Scientist: The target is a cupin domain-containing protein from Streptomyces: MHINKNDAPATVETPGYTGKWAELGDMHYAFETCADGYSMDDLLTAFPDRACPVEHWGYLFRGEVRVEYSDGSEEFLKAGDAFYIKPGHRPYMTAETELLQLTRVADHHHLVKTFTEAGLLGGGEPAQA

The starting binder is a nanobody: QVQLQESGGGLVQPGGSLRLSCAASGFTFSKLPMYWVRQAPEKGLEWVSTINADWSRAYYKESVKGRFTVSRDNAKNTLYLQMNSLKPEDAAQYYCATNVMDIDGSYQLYRGQGTQVTVSS

How does it sit on the target?

Colleague: The model finds no reliable placement for it. Every structure and binding verdict here comes from computation, not experiment. Residues are numbered sequentially along each chain, not by an antibody scheme.

Scientist: What happens with L to E at position 32, in CDR1, and Y to D at position 59, in CDR2?

Colleague: The design is predicted to bind worse than the start. Both substitutions add negative charge, but without a trustworthy pose, neither can be blamed.

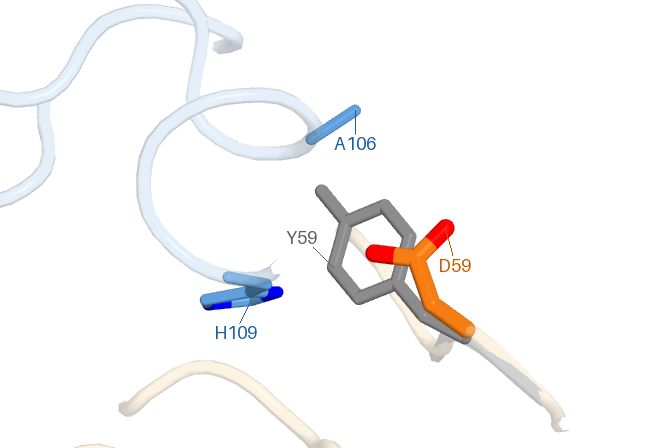
Y to D at position 59 near target A106 and H109, with the old binder overlaid on the new pose, the old side chain gray, the new one orange and target residues blue. Only one of the repeated predictions is pictured each time, with dashes for its possible hydrogen bonds; only those that persist from model to model count as bonds in the text.

Scientist: And G to N at position 26, in CDR1, with N to D at position 52, in CDR2?

Colleague: That underperforms the start in silico. It removes a flexible glycine and adds an acid, but the placement stays too uncertain to say why.

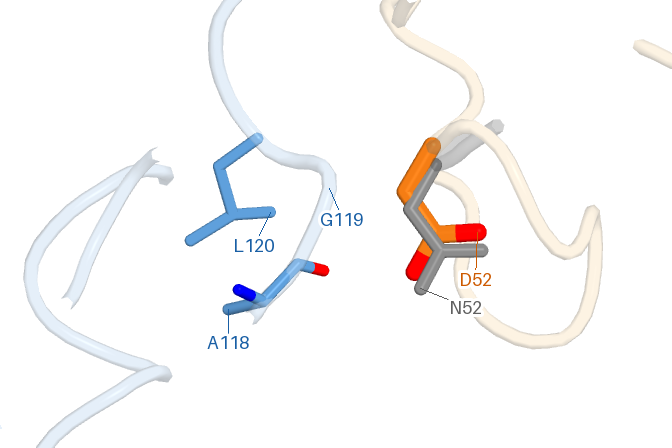
N to D at position 52, with target A118, G119 and L120.

Scientist: What about T to H at position 50, in CDR2?

Colleague: The predicted effect is negative. Histidine is bulkier than threonine, though there are no dependable contacts to interpret.

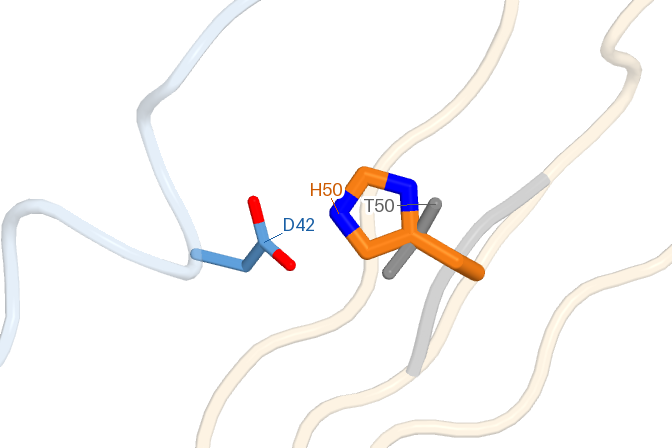
An overlay of T to H at position 50, with target D42.

Scientist: And T to S at position 50?

Colleague: This too is predicted to diminish binding. Serine keeps the hydroxyl and drops a methyl group, and the pose remains unsettled.

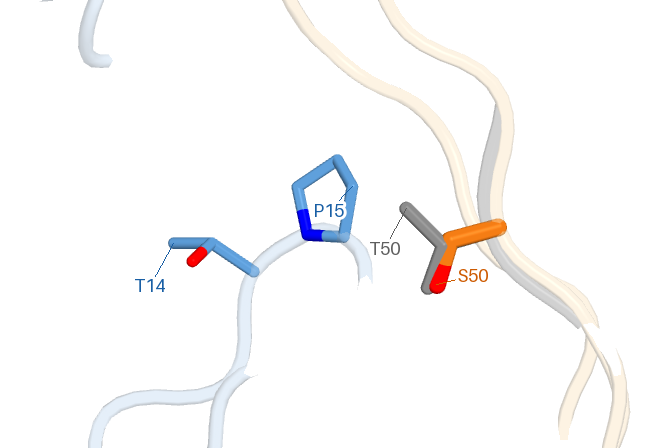
An overlay of T to S at position 50, with target T14 and P15.

Scientist: Suppose T to H at position 50 comes with G to I at position 105, in CDR3?

Colleague: The pair is less likely to bind, by the model, again with no clear pose to explain it. The start remains the incumbent.

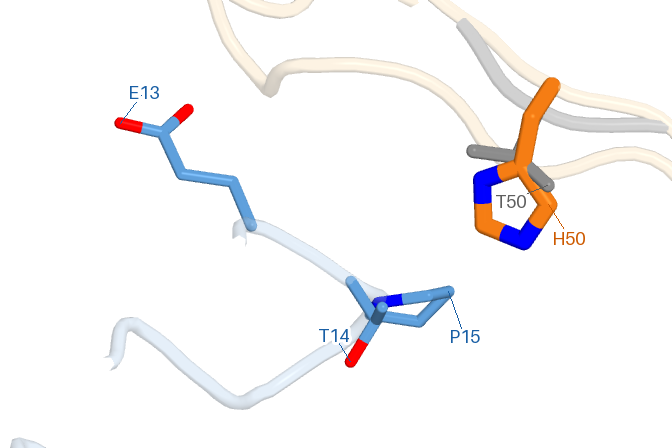
An overlay of T to H at position 50, with target E13, T14 and P15.

Scientist: What does Q to R at position 108, in CDR3, do?

Colleague: It is predicted to boost binding greatly, and this design becomes the incumbent. The nanobody now has a credible pose, with R108 just grazing target E13. Charge attraction may help, but so slight a contact does not explain so large a gain.

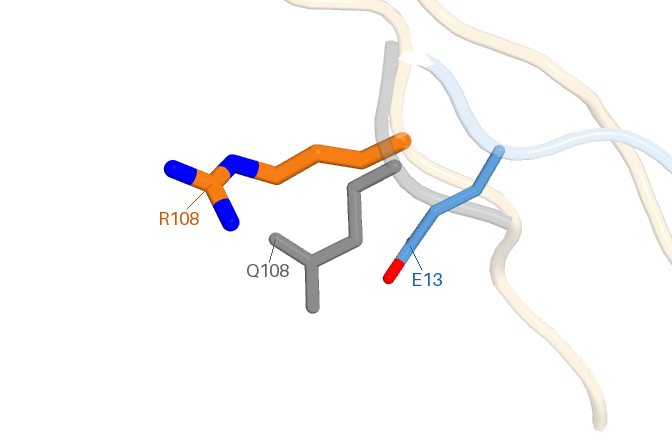
Q to R at position 108, with target E13.

Scientist: On that background, how does N to H at position 52 fare?

Colleague: It underperforms in silico. Either residue hydrogen-bonds to the backbone of target A118 and rests against G119 and L120. Binder Q1 and I103 gain contacts with the target's tail, but binder A53 loses its backbone bond to target G119, suggesting that the ring nudges CDR2 out of place.

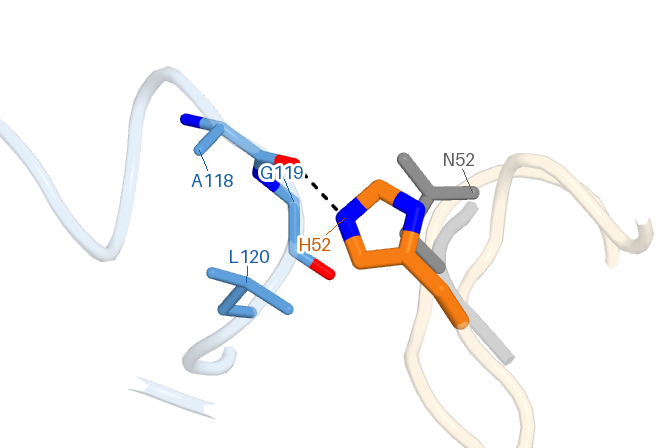
N to H at position 52, with target A118, G119 and L120.

Scientist: And L to D at position 109, in CDR3?

Colleague: It is predicted to bind far worse. Binder L109 lies against target E13, T14 and P15, and its backbone bonds to E13. With aspartate, the reliable pose disappears, plausibly because it sacrifices nonpolar packing and puts one acid beside another.

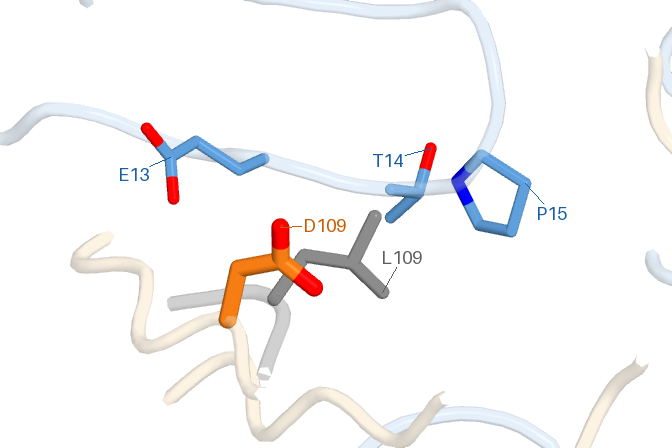
An overlay of L to D at position 109, with target E13, T14 and P15.

Scientist: What about I to S at position 103 with Y to W at position 107, both in CDR3?

Colleague: The design outperforms the incumbent in silico, and both substitutions carry forward. Neither residue at 103 has a steady contact. Binder W107 keeps tyrosine's backbone bonds to target T11 and E13 and its packing against V12, L121 and G122. It also reaches target W21 and V112 and bonds to the G122 backbone. The larger ring probably fills this pocket better, though its effect is not isolated.

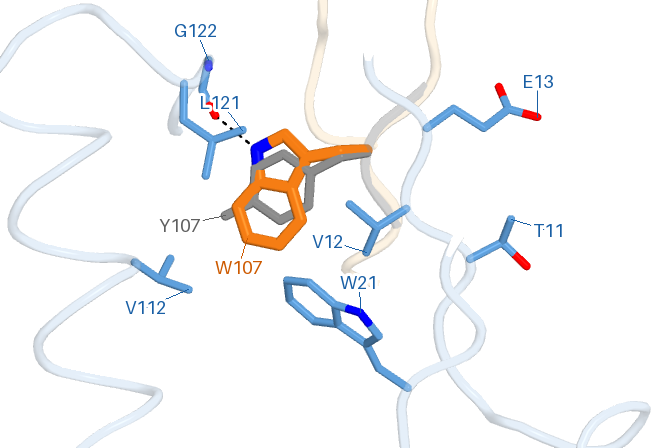
Y to W at position 107, with target V12, W21, V112, L121 and G122.

Scientist: How about G to L at position 26 and P to Y at position 33, in CDR1?

Colleague: The predicted effect is strongly negative. In the incumbent, G26 only brushes target Q128, while P33 nestles against target G119, L120 and L121. The variant cannot be placed reliably. Tyrosine may crowd that loop, but either substitution could be responsible.

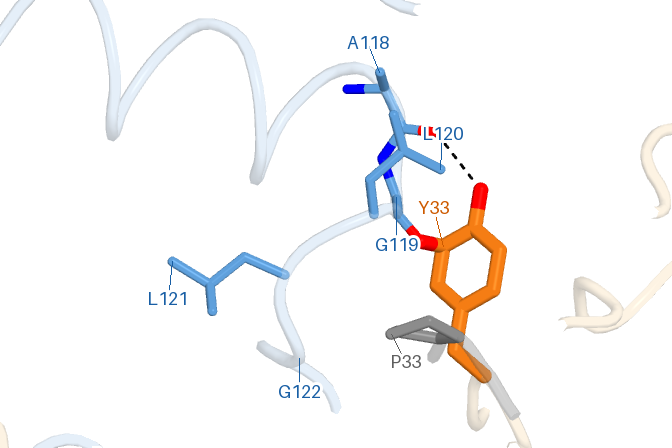
P to Y at position 33, with target A118 through G122.

Scientist: And M to L at position 101, in CDR3?

Colleague: It is predicted to bind better and becomes the incumbent. Methionine skims target G122 through A127, whereas leucine settles against G123. The shorter, branched side chain may seat more readily on this glycine-rich stretch.

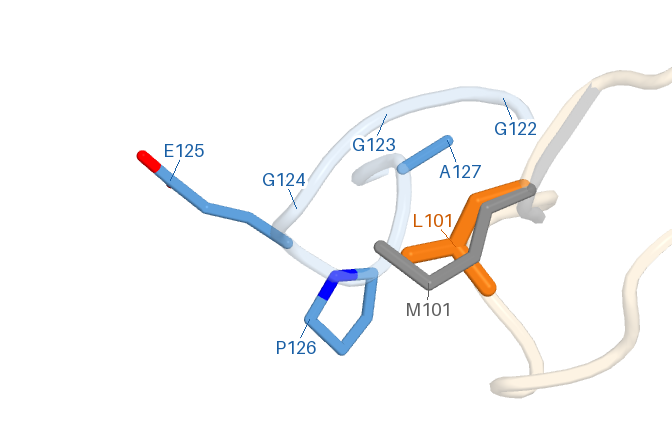
M to L at position 101, with target G122 through A127.

Scientist: What of D to V at position 102 with S to H at position 106, in the same loop?

Colleague: Together they are predicted to diminish binding. Valine firms up aspartate's faint contact with target P126. Histidine keeps serine's bond to the target T11 backbone, adds one to P9, and shifts its packing from T11 to A10. These contacts do not account for the decline.

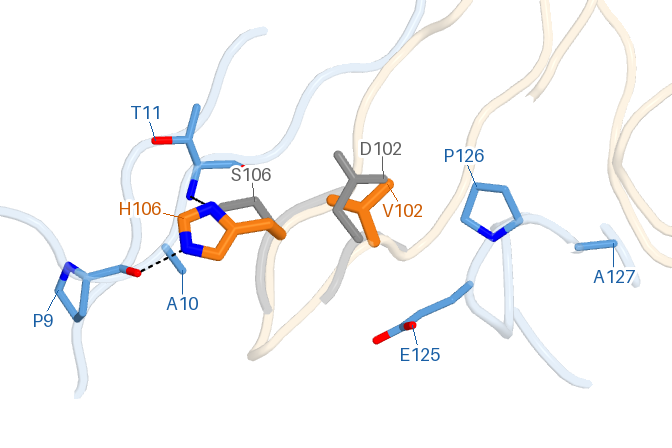
S to H at position 106 and D to V at position 102, with target P9 through T11 and E125 through A127.

Scientist: And P to L at position 33?

Colleague: That design is less likely to bind, by the model. Packing slides from target G119, L120 and L121 to L121 and G122. Binder W47 gains contact with target D42, but binder T50 loses its bond and packing there, and binder L32 leaves target G122. Compact, rigid proline may keep these loops aligned.

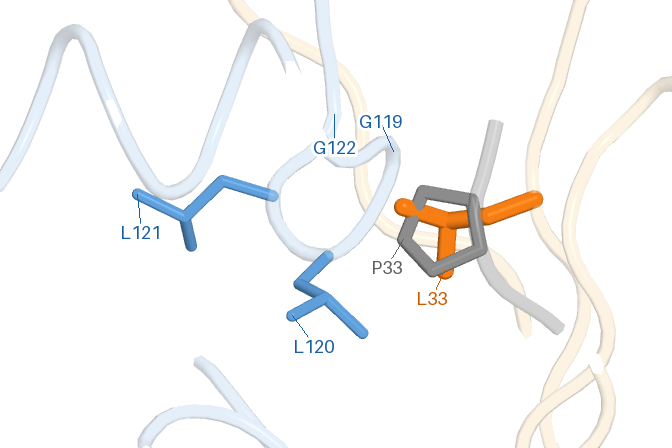
P to L at position 33, with target G119 through G122.

Scientist: What happens with L to N at position 32 and Y to N at position 59?

Colleague: The design is predicted to bind far better and takes over as incumbent. Where binder L32 leans on target G122, N32 hydrogen-bonds to the G123 backbone. Binder K31 also gains a backbone bond to target G123 and packs against G123 and G124. Binder N59 keeps tyrosine's contact with target D42 but loses T45, and binder W107 loses target W21. Polar pairing with exposed glycine backbone may drive the gain, though neither substitution appears alone.

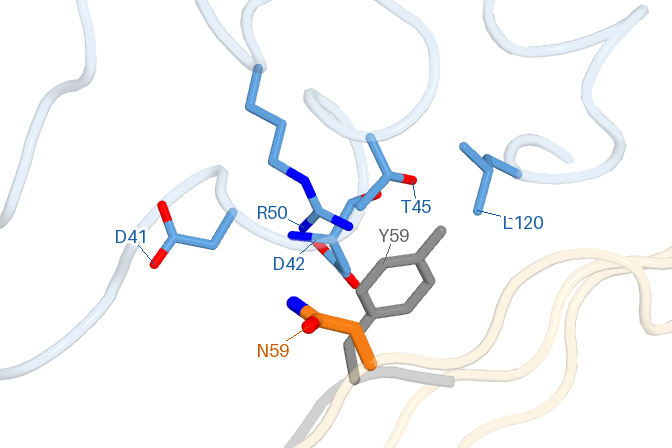
Y to N at position 59, with target D41, D42, T45, R50 and L120.

Scientist: And T to A at position 50 with W to L at position 107?

Colleague: That underperforms by a wide margin in silico. Alanine lacks the hydroxyl that bonds to target D42 and hardly reaches it. Leucine keeps the backbone pairing with target T11 and E13 but loses the V112 contact and the G122 bond. Binder K31 also stops packing against target G123. Both smaller side chains could contribute.

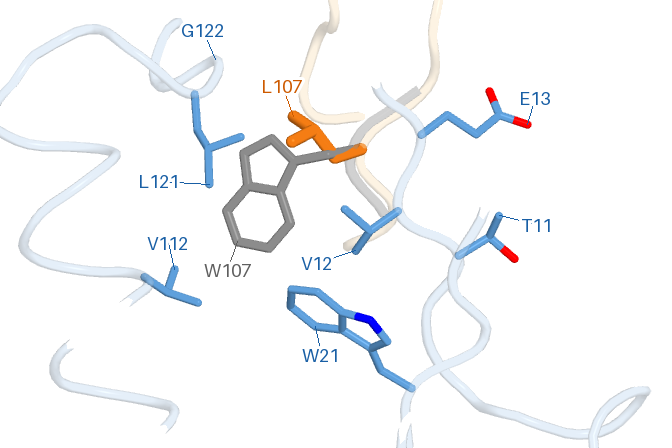
W to L at position 107, with target V12, W21, V112, L121 and G122.

Scientist: How about R to Y at position 57, in CDR2, and N to M at position 99, in CDR3?

Colleague: Predicted binding is about the same, so the incumbent stays. Tyrosine trades arginine's bond to the target T45 backbone for one to D42, and packs against D42 and L120 as well as T45. Methionine swaps asparagine's bonds to the backbones of target E13 and G122 for packing against T14 and L121. Binder N59 switches from packing to hydrogen bonding at target D42. Gains and losses may cancel.

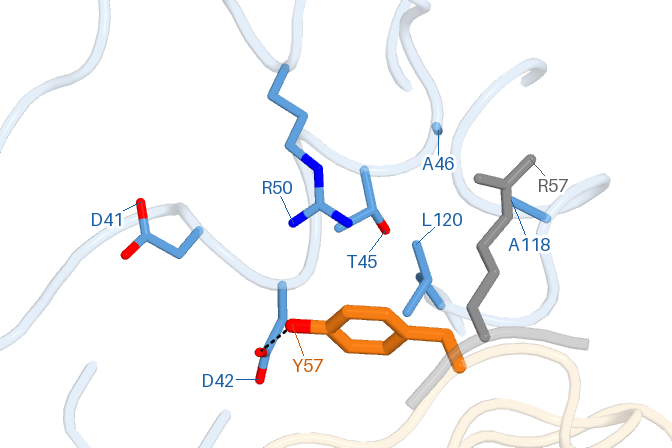
R to Y at position 57, with target D42, T45 and L120.

Scientist: And Y to L at position 35, in CDR1?

Colleague: It is predicted to diminish binding sharply. Both residues touch target P15, but binder K31 loses its hold on target G123 and G124, while binder W47, N59 and N99 gain contacts. Tyrosine's bulk may support the orientation that brings CDR1 to the glycine-rich loop.

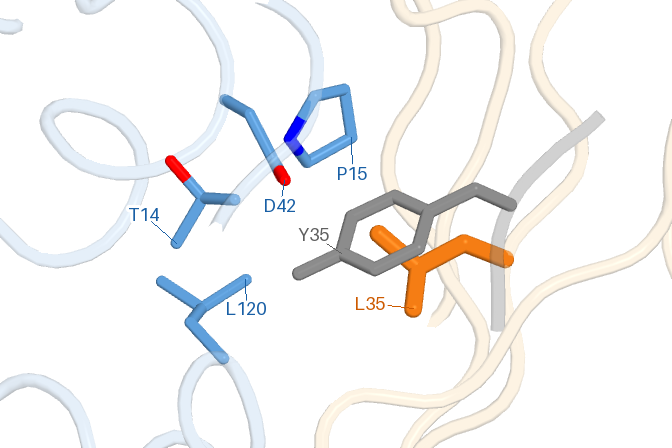
Y to L at position 35, with target T14, P15, D42 and L120.

Scientist: What does D to G at position 102 do?

Colleague: The predicted effect is roughly neutral, and D102 stays. Aspartate rests against target A129, whereas glycine only grazes P126 and A127, so this side chain seems to add little.

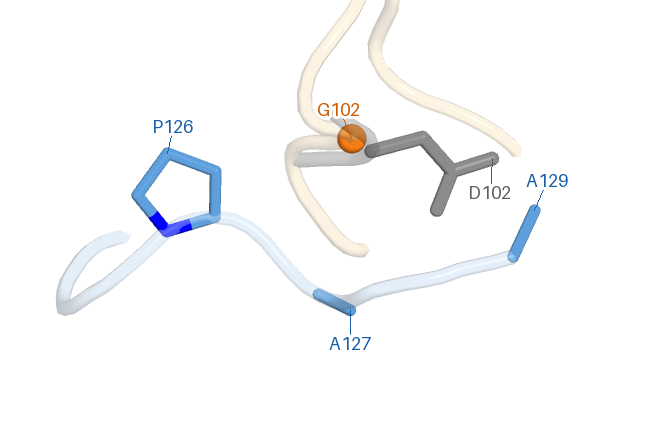
D to G at position 102, with target P126, A127 and A129.

Scientist: Which design is best overall?

Colleague: The one carrying N32, N59, L101, S103, W107 and R108. It has a confidently modelled interface and is predicted to bind far better than the start: QVQLQESGGGLVQPGGSLRLSCAASGFTFSKNPMYWVRQAPEKGLEWVSTINADWSRANYKESVKGRFTVSRDNAKNTLYLQMNSLKPEDAAQYYCATNVLDSDGSWRLYRGQGTQVTVSS

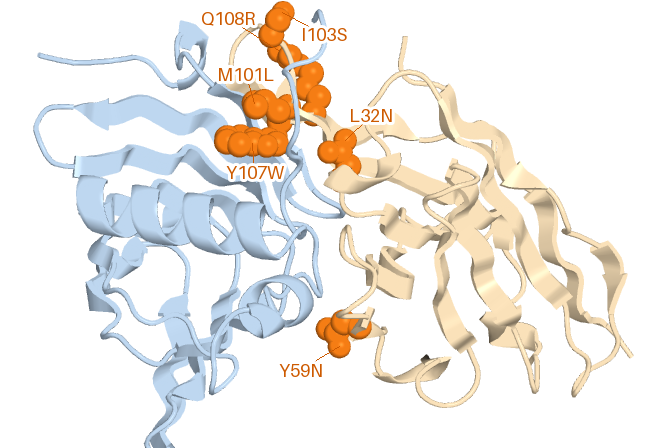
The final complex, with the target pale blue, the binder pale orange and side chains that differ from the start as orange spheres.

Scientist: So what does this target want from a binder?

Colleague: The predictions favor hydrogen bonds to its exposed backbone, supported by nonpolar packing. In CDR3, that means a large aromatic at 107, pairing with the target's T11 to E13 strand, and leucines at 109 and 101. Arginine is strongly favored over glutamine at 108, for unclear reasons, while 102 tolerates glycine.

Along the target's A118 to G124 stretch, they favor small amides at binder positions 32 and 52 and proline at 33, with tyrosine at 35 over target P15. Threonine at binder position 50 supplies a hydroxyl for target D42.

They disfavor an acid at 109, bulkier residues at 33 or 52, leucine at 35, and shrinking 50 and 107 together. Extra contacts alone do not ensure better predicted binding, especially when backbone bonds are lost in exchange.